Q: This site mixes exposed hydrophobic side chains with many charged ones. How can a binder cover the greasy patches without stranding charges away from water?

The target is a rubrerythrin family protein from the Cyanobacteriota/Melainabacteria group: MIYSKKVEQLLINAFTGESLARNRYSFFAKVADKEGHKEIRDVFLETAENEHEHAKLFYNLIPEGKHKTESCYPYFIGSTIDNLKFSADGERDEWENIYRYSSDVAKEEGYNDVATLFNHIIEVEKHHDYRYRKIYEDLIDDKFYKKDTQTQWLCKKCGFIIIGKEAPAKCPCCKHDRGYYKQFCEKY

The starting design is a 67-residue minibinder: RRRRRDDDDDLDNWPNDDDSEELDAMLGWTPEDDEFLKRRIRALRRLRLSPEELYERYFGPDDDLLR

A: It has to match the surface piece by piece, from the target's F27, V31, F76, I77 and F86 to its lysines and aspartates. All structures here are modeled, and the effects on binding are estimates that no experiment has checked.

Q: The first step changes the binder's L to H at position 44 and L to M at position 54. L44, in helix 3, rests on the target's F76, and L54, in helix 4, on F76, K85 and F86. What happens?

A: The result is a better predicted binder and becomes the current lead. Both new residues keep those contacts and reach the target's D82. They may fit this partly aromatic, partly charged edge more closely, but neither mutation can be credited alone.

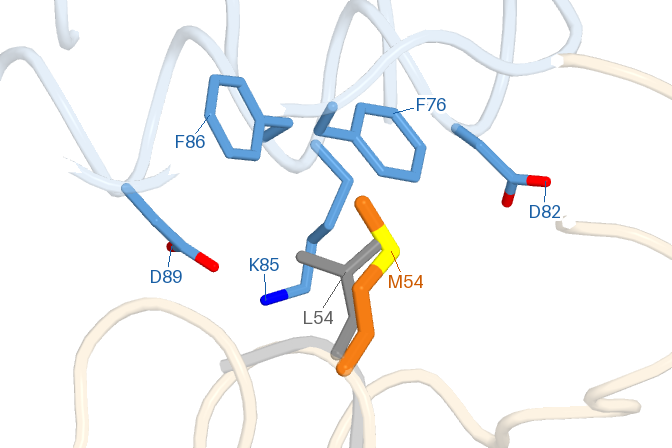
L to M at position 54, old side chain gray and new orange, with the target's F76, D82, K85, F86 and D89 in blue. Each close-up shows one of several predicted models, with close polar atoms joined by dashes; the text goes by what most predictions agree on, which may be fewer bonds.

Q: The binder's loop residue W14 lies against the target's K34. What about W to D at position 14?

A: It is neither a better nor a poorer predicted binder. D14 finds no steady partner, and the binder's P15 lets go of K34, while its D18 pairs with the target's K157. The loop's hold seems dispensable, or is offset by that pairing.

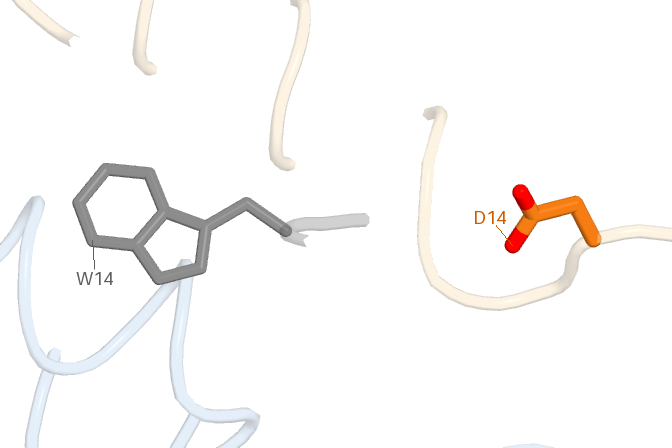
W to D at position 14, with the old binder overlaid on the new pose.

Q: And W to M at position 29, a binder loop residue that contacts the target's F27 and K30?

A: This gives a better predicted binder, so the current lead now carries H44, M54 and M29. Methionine keeps both contacts. The binder's W14, D19 and L27 gain contacts with the target's V31, K38 and S26 respectively, though its S20 loses a hydrogen bond to the target's D33. A slimmer, flexible side chain may let the surroundings settle closer.

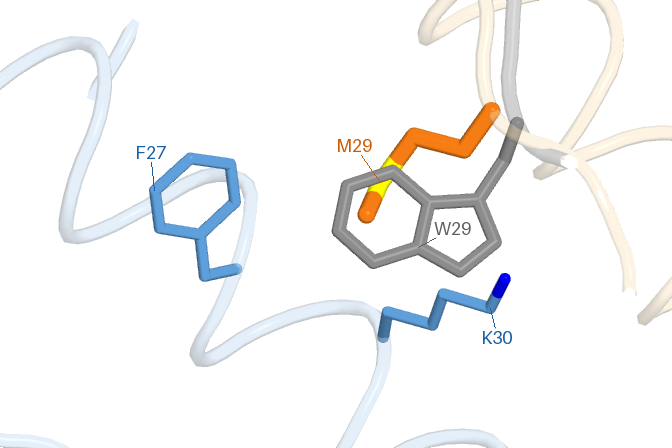
W to M at position 29, beside the target's F27 and K30.

Q: In helix 4, the binder's Y55 leans on the target's D89. How does Y to R at position 55 fare?

A: Predicted binding is about the same. R55 still touches D89, but no salt bridge appears, which may be why the opposite charge adds nothing evident.

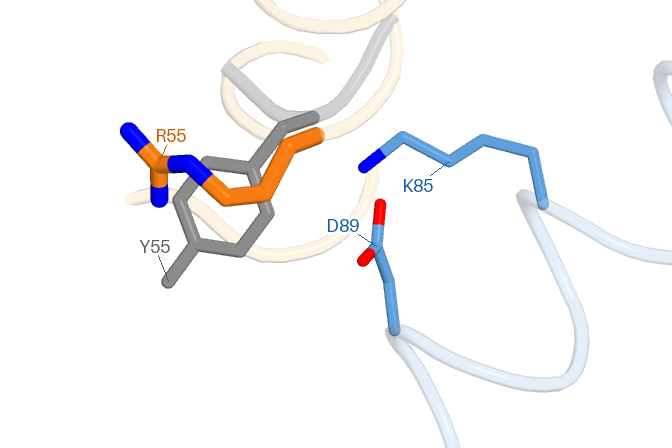
Y to R at position 55, near the target's K85 and D89.

Q: Next come D to E at position 18 and M to L at position 26, both in binder helix 2. D18 has no steady contact, and M26 grazes the target's L45.

A: The pair is level with the current lead as a predicted binder. E18 forms a salt bridge to the target's K157, and L26 sits more fully against L45. These additions may be too peripheral to matter.

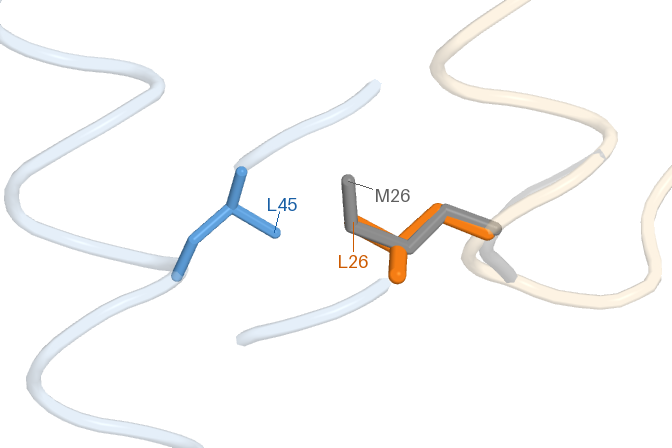
M to L at position 26, next to the target's L45.

Q: What about D to E at position 18 alone, lengthening that unengaged side chain?

A: The prediction hardly moves. E18 reaches the target's K157 and hydrogen bonds to its H176. Exposed polar pairs often gain little, because water already satisfies both partners, and that may apply here.

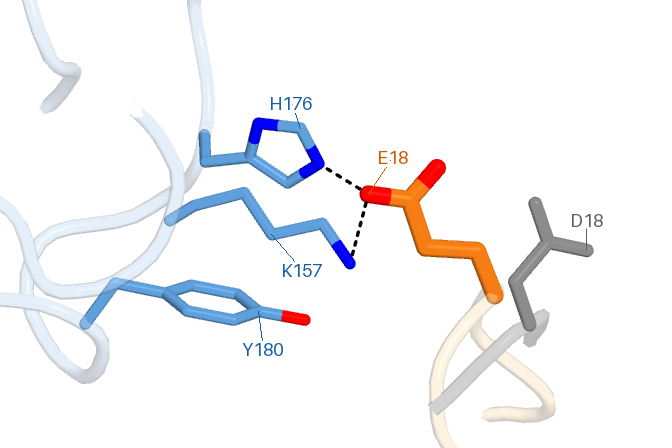
D to E at position 18, with the target's K157, H176 and Y180.

Q: Suppose that mutation comes with P to K at position 15. The binder's P15 rests on the target's K34 and hydrogen bonds to it through the backbone.

A: The combination is a comparable predicted binder. K15 only brushes K34, but the binder's N16 picks up a hydrogen bond to it, and E18 again engages the target's K157 and H176. The loop seems to trade one contact for another.

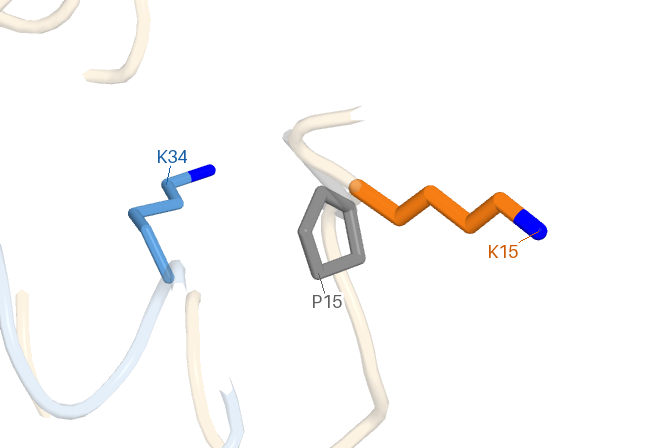
P to K at position 15, near the target's K34.

Q: And P to K at position 15 by itself, replacing the proline that sits on the target's K34?

A: No clear gain or loss is predicted. The binder's N16 again takes up K34 as K15 loosens, suggesting that proline is not essential here.

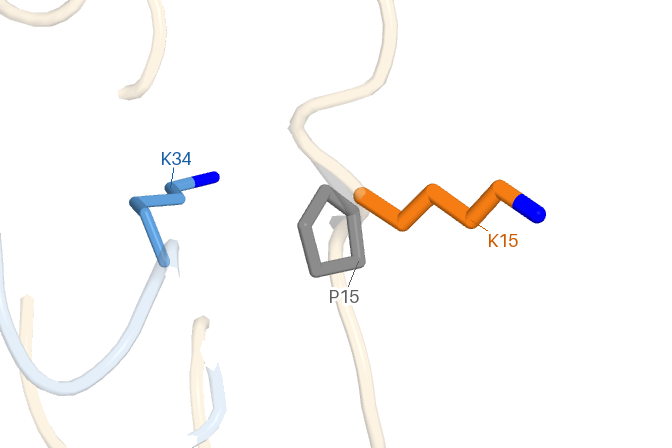
P to K at position 15 alone, with the target's K34.

Q: R5, in a loop near the binder's N terminus, has no lasting target contact. What does R to P at position 5 do?

A: It leaves an equivalent predicted binder. P5 also stays clear of the target, so the position probably contributes little to the interface.

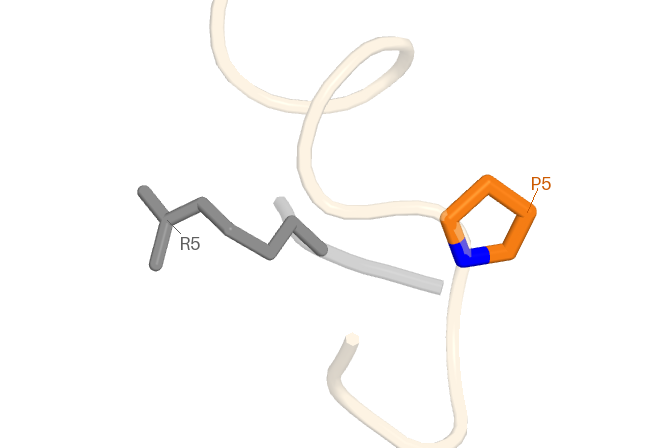
R to P at position 5, with the old binder superimposed on the new pose.

Q: What if R to P at position 5 joins D to E at position 18, where neither original residue holds the target?

A: Together they match the current lead in predicted binding. P5 stays free and E18 pairs with the target's K157, consistent with each mutation's behavior alone.

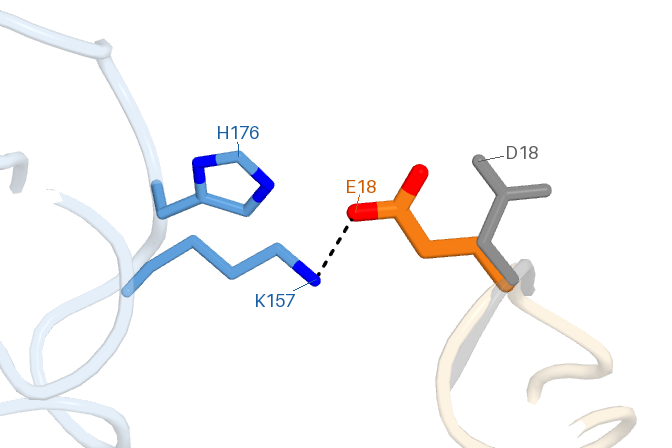
D to E at position 18, beside the target's K157 and H176.

Q: The binder's Y58, in helix 4, nestles against the target's P74, F76 and F86. How about Y to R at position 58?

A: That is a far poorer predicted binder, and the current lead stands. R58 leaves those residues and only skims the target's C72, while the binder's F36 loses the target's F27 and I77. An aromatic ring suits this nonpolar cluster, whereas arginine's charge is costly to bury, which probably explains the drop.

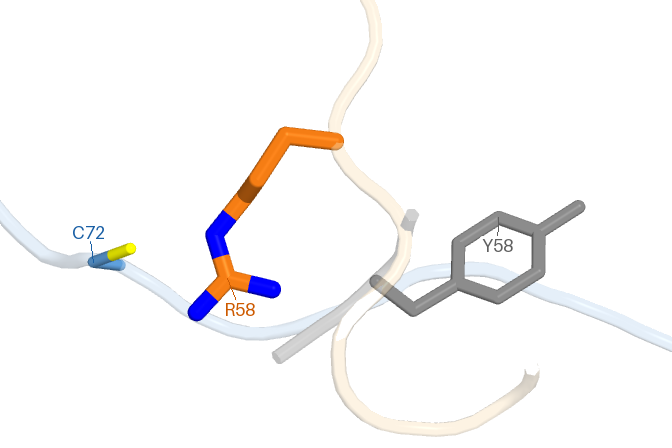
Y to R at position 58 near the target's C72, with the old binder overlaid on the new pose.

Q: In helix 3, the binder's R40 lies along the target's I77. What follows from R to S at position 40?

A: Predicted binding holds steady. Even the small serine touches I77, so arginine's length and charge appear unnecessary.

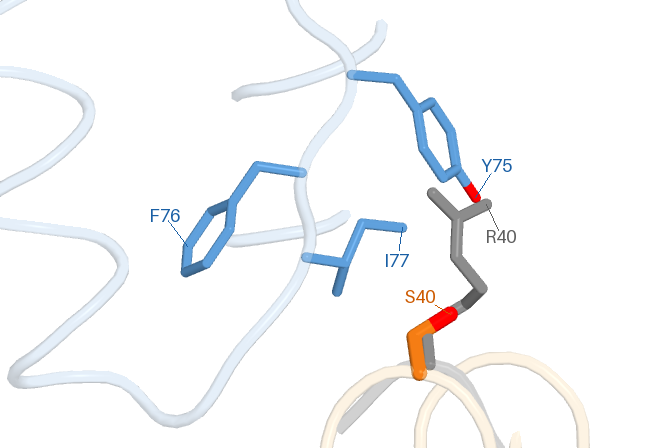
R to S at position 40, with the target's Y75, F76 and I77.

Q: Now take R to P at position 5 with Y to R at position 55. The binder's R5 is unengaged, and its Y55 touches the target's D89.

A: This is a similar predicted binder to the current lead. R55 keeps the D89 contact and P5 makes none, so these individually neutral mutations show no sign of cooperating.

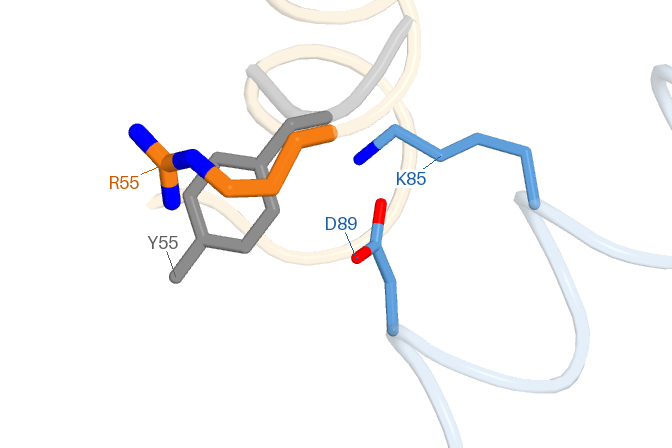
Y to R at position 55, alongside the target's K85 and D89.

Q: And R to P at position 5 with L to R at position 65? Both are binder loop residues without a steady partner.

A: They make neither a better nor a poorer predicted binder. P5 remains free, while R65 forms a salt bridge with the target's D93. Tethering a probably mobile tail may cost about as much as the pairing returns.

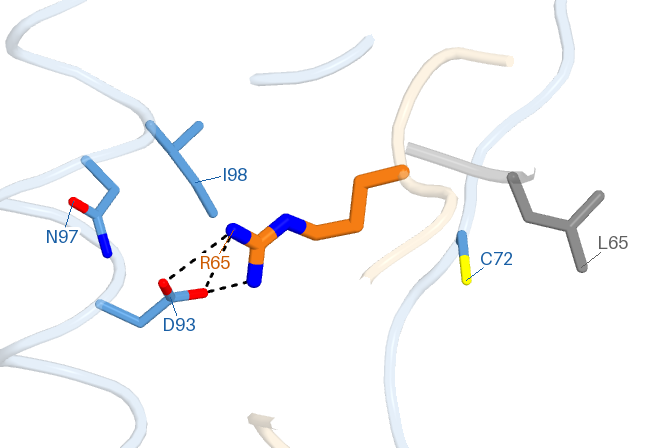
L to R at position 65 with the target's C72, D93, N97 and I98, the old binder overlaid on the new pose.

Q: The binder's L37, in helix 3, meets the target's K30, V31 and I77. What comes of L to T at position 37?

A: A much poorer predicted binder results. The variant cannot be placed reliably on the target, so its contacts are unknown. Threonine is shorter, more polar and less suited to a helix, so it may underfill this patch or unsettle helix 3.

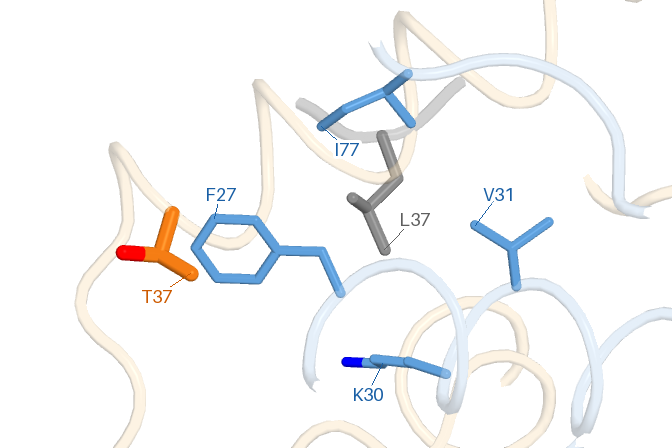
L to T at position 37, with the variant laid onto the earlier pose beside the target's F27, K30, V31 and I77.

Q: One turn along, the binder's I41 contacts the target's V31 and G78. What about I to H at position 41?

A: The variant is a poorer predicted binder. H41 keeps G78 and hydrogen bonds to the backbone of the target's S79, but gives up V31, and the binder's F36 loses the target's I77. The new bond apparently cannot repay the lost hydrophobic packing.

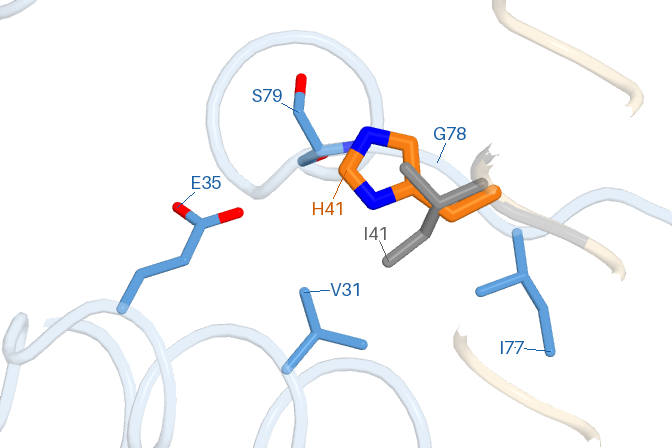
I to H at position 41, among the target's V31, E35, I77, G78 and S79.

Q: How does M to Q at position 26 fare, where the binder's methionine just reaches the target's L45?

A: It comes out even with the current lead as a predicted binder. Q26 touches L45 just as lightly. With leucine also tolerated, this looks like a permissive edge position.

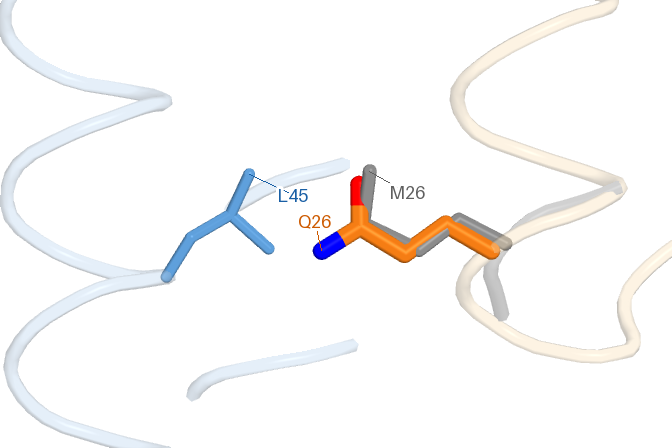
M to Q at position 26, near the target's L45.

Q: Which design is best overall, and what does this target want?

A: The best carries L to H at position 44, L to M at position 54 and W to M at position 29. It is a far better predicted binder than the start, with a confidently modeled interface.

Its sequence is: RRRRRDDDDDLDNWPNDDDSEELDAMLGMTPEDDEFLKRRIRAHRRLRLSPEEMYERYFGPDDDLLR

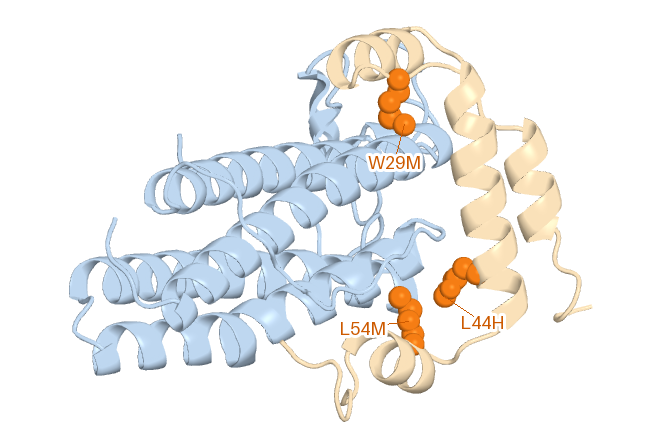
The final complex, target pale blue and binder pale orange, with the side chains that differ from the start as orange spheres.

The predictions favor preserving hydrophobic packing on the target's nonpolar patches. The binder's aromatic Y58, alongside F59, covers the cluster formed by the target's P74, F76 and F86. Its aliphatic L37 and I41 cover the target's V31, I77 and G78. Flexible methionine is preferred to tryptophan at binder position 29, against the target's F27 and K30, and the binder's H44 and M54 are favored as a pair around the target's F76.

Binder positions 5, 14, 15, 18, 26, 40, 55 and 65 tolerate the substitutions tried, and extra salt bridges to the target's K157 or D93 bring no clear predicted gain. What the predictions disfavor is putting charged or polar side chains at binder positions 37, 41 and 58, even when a new hydrogen bond forms.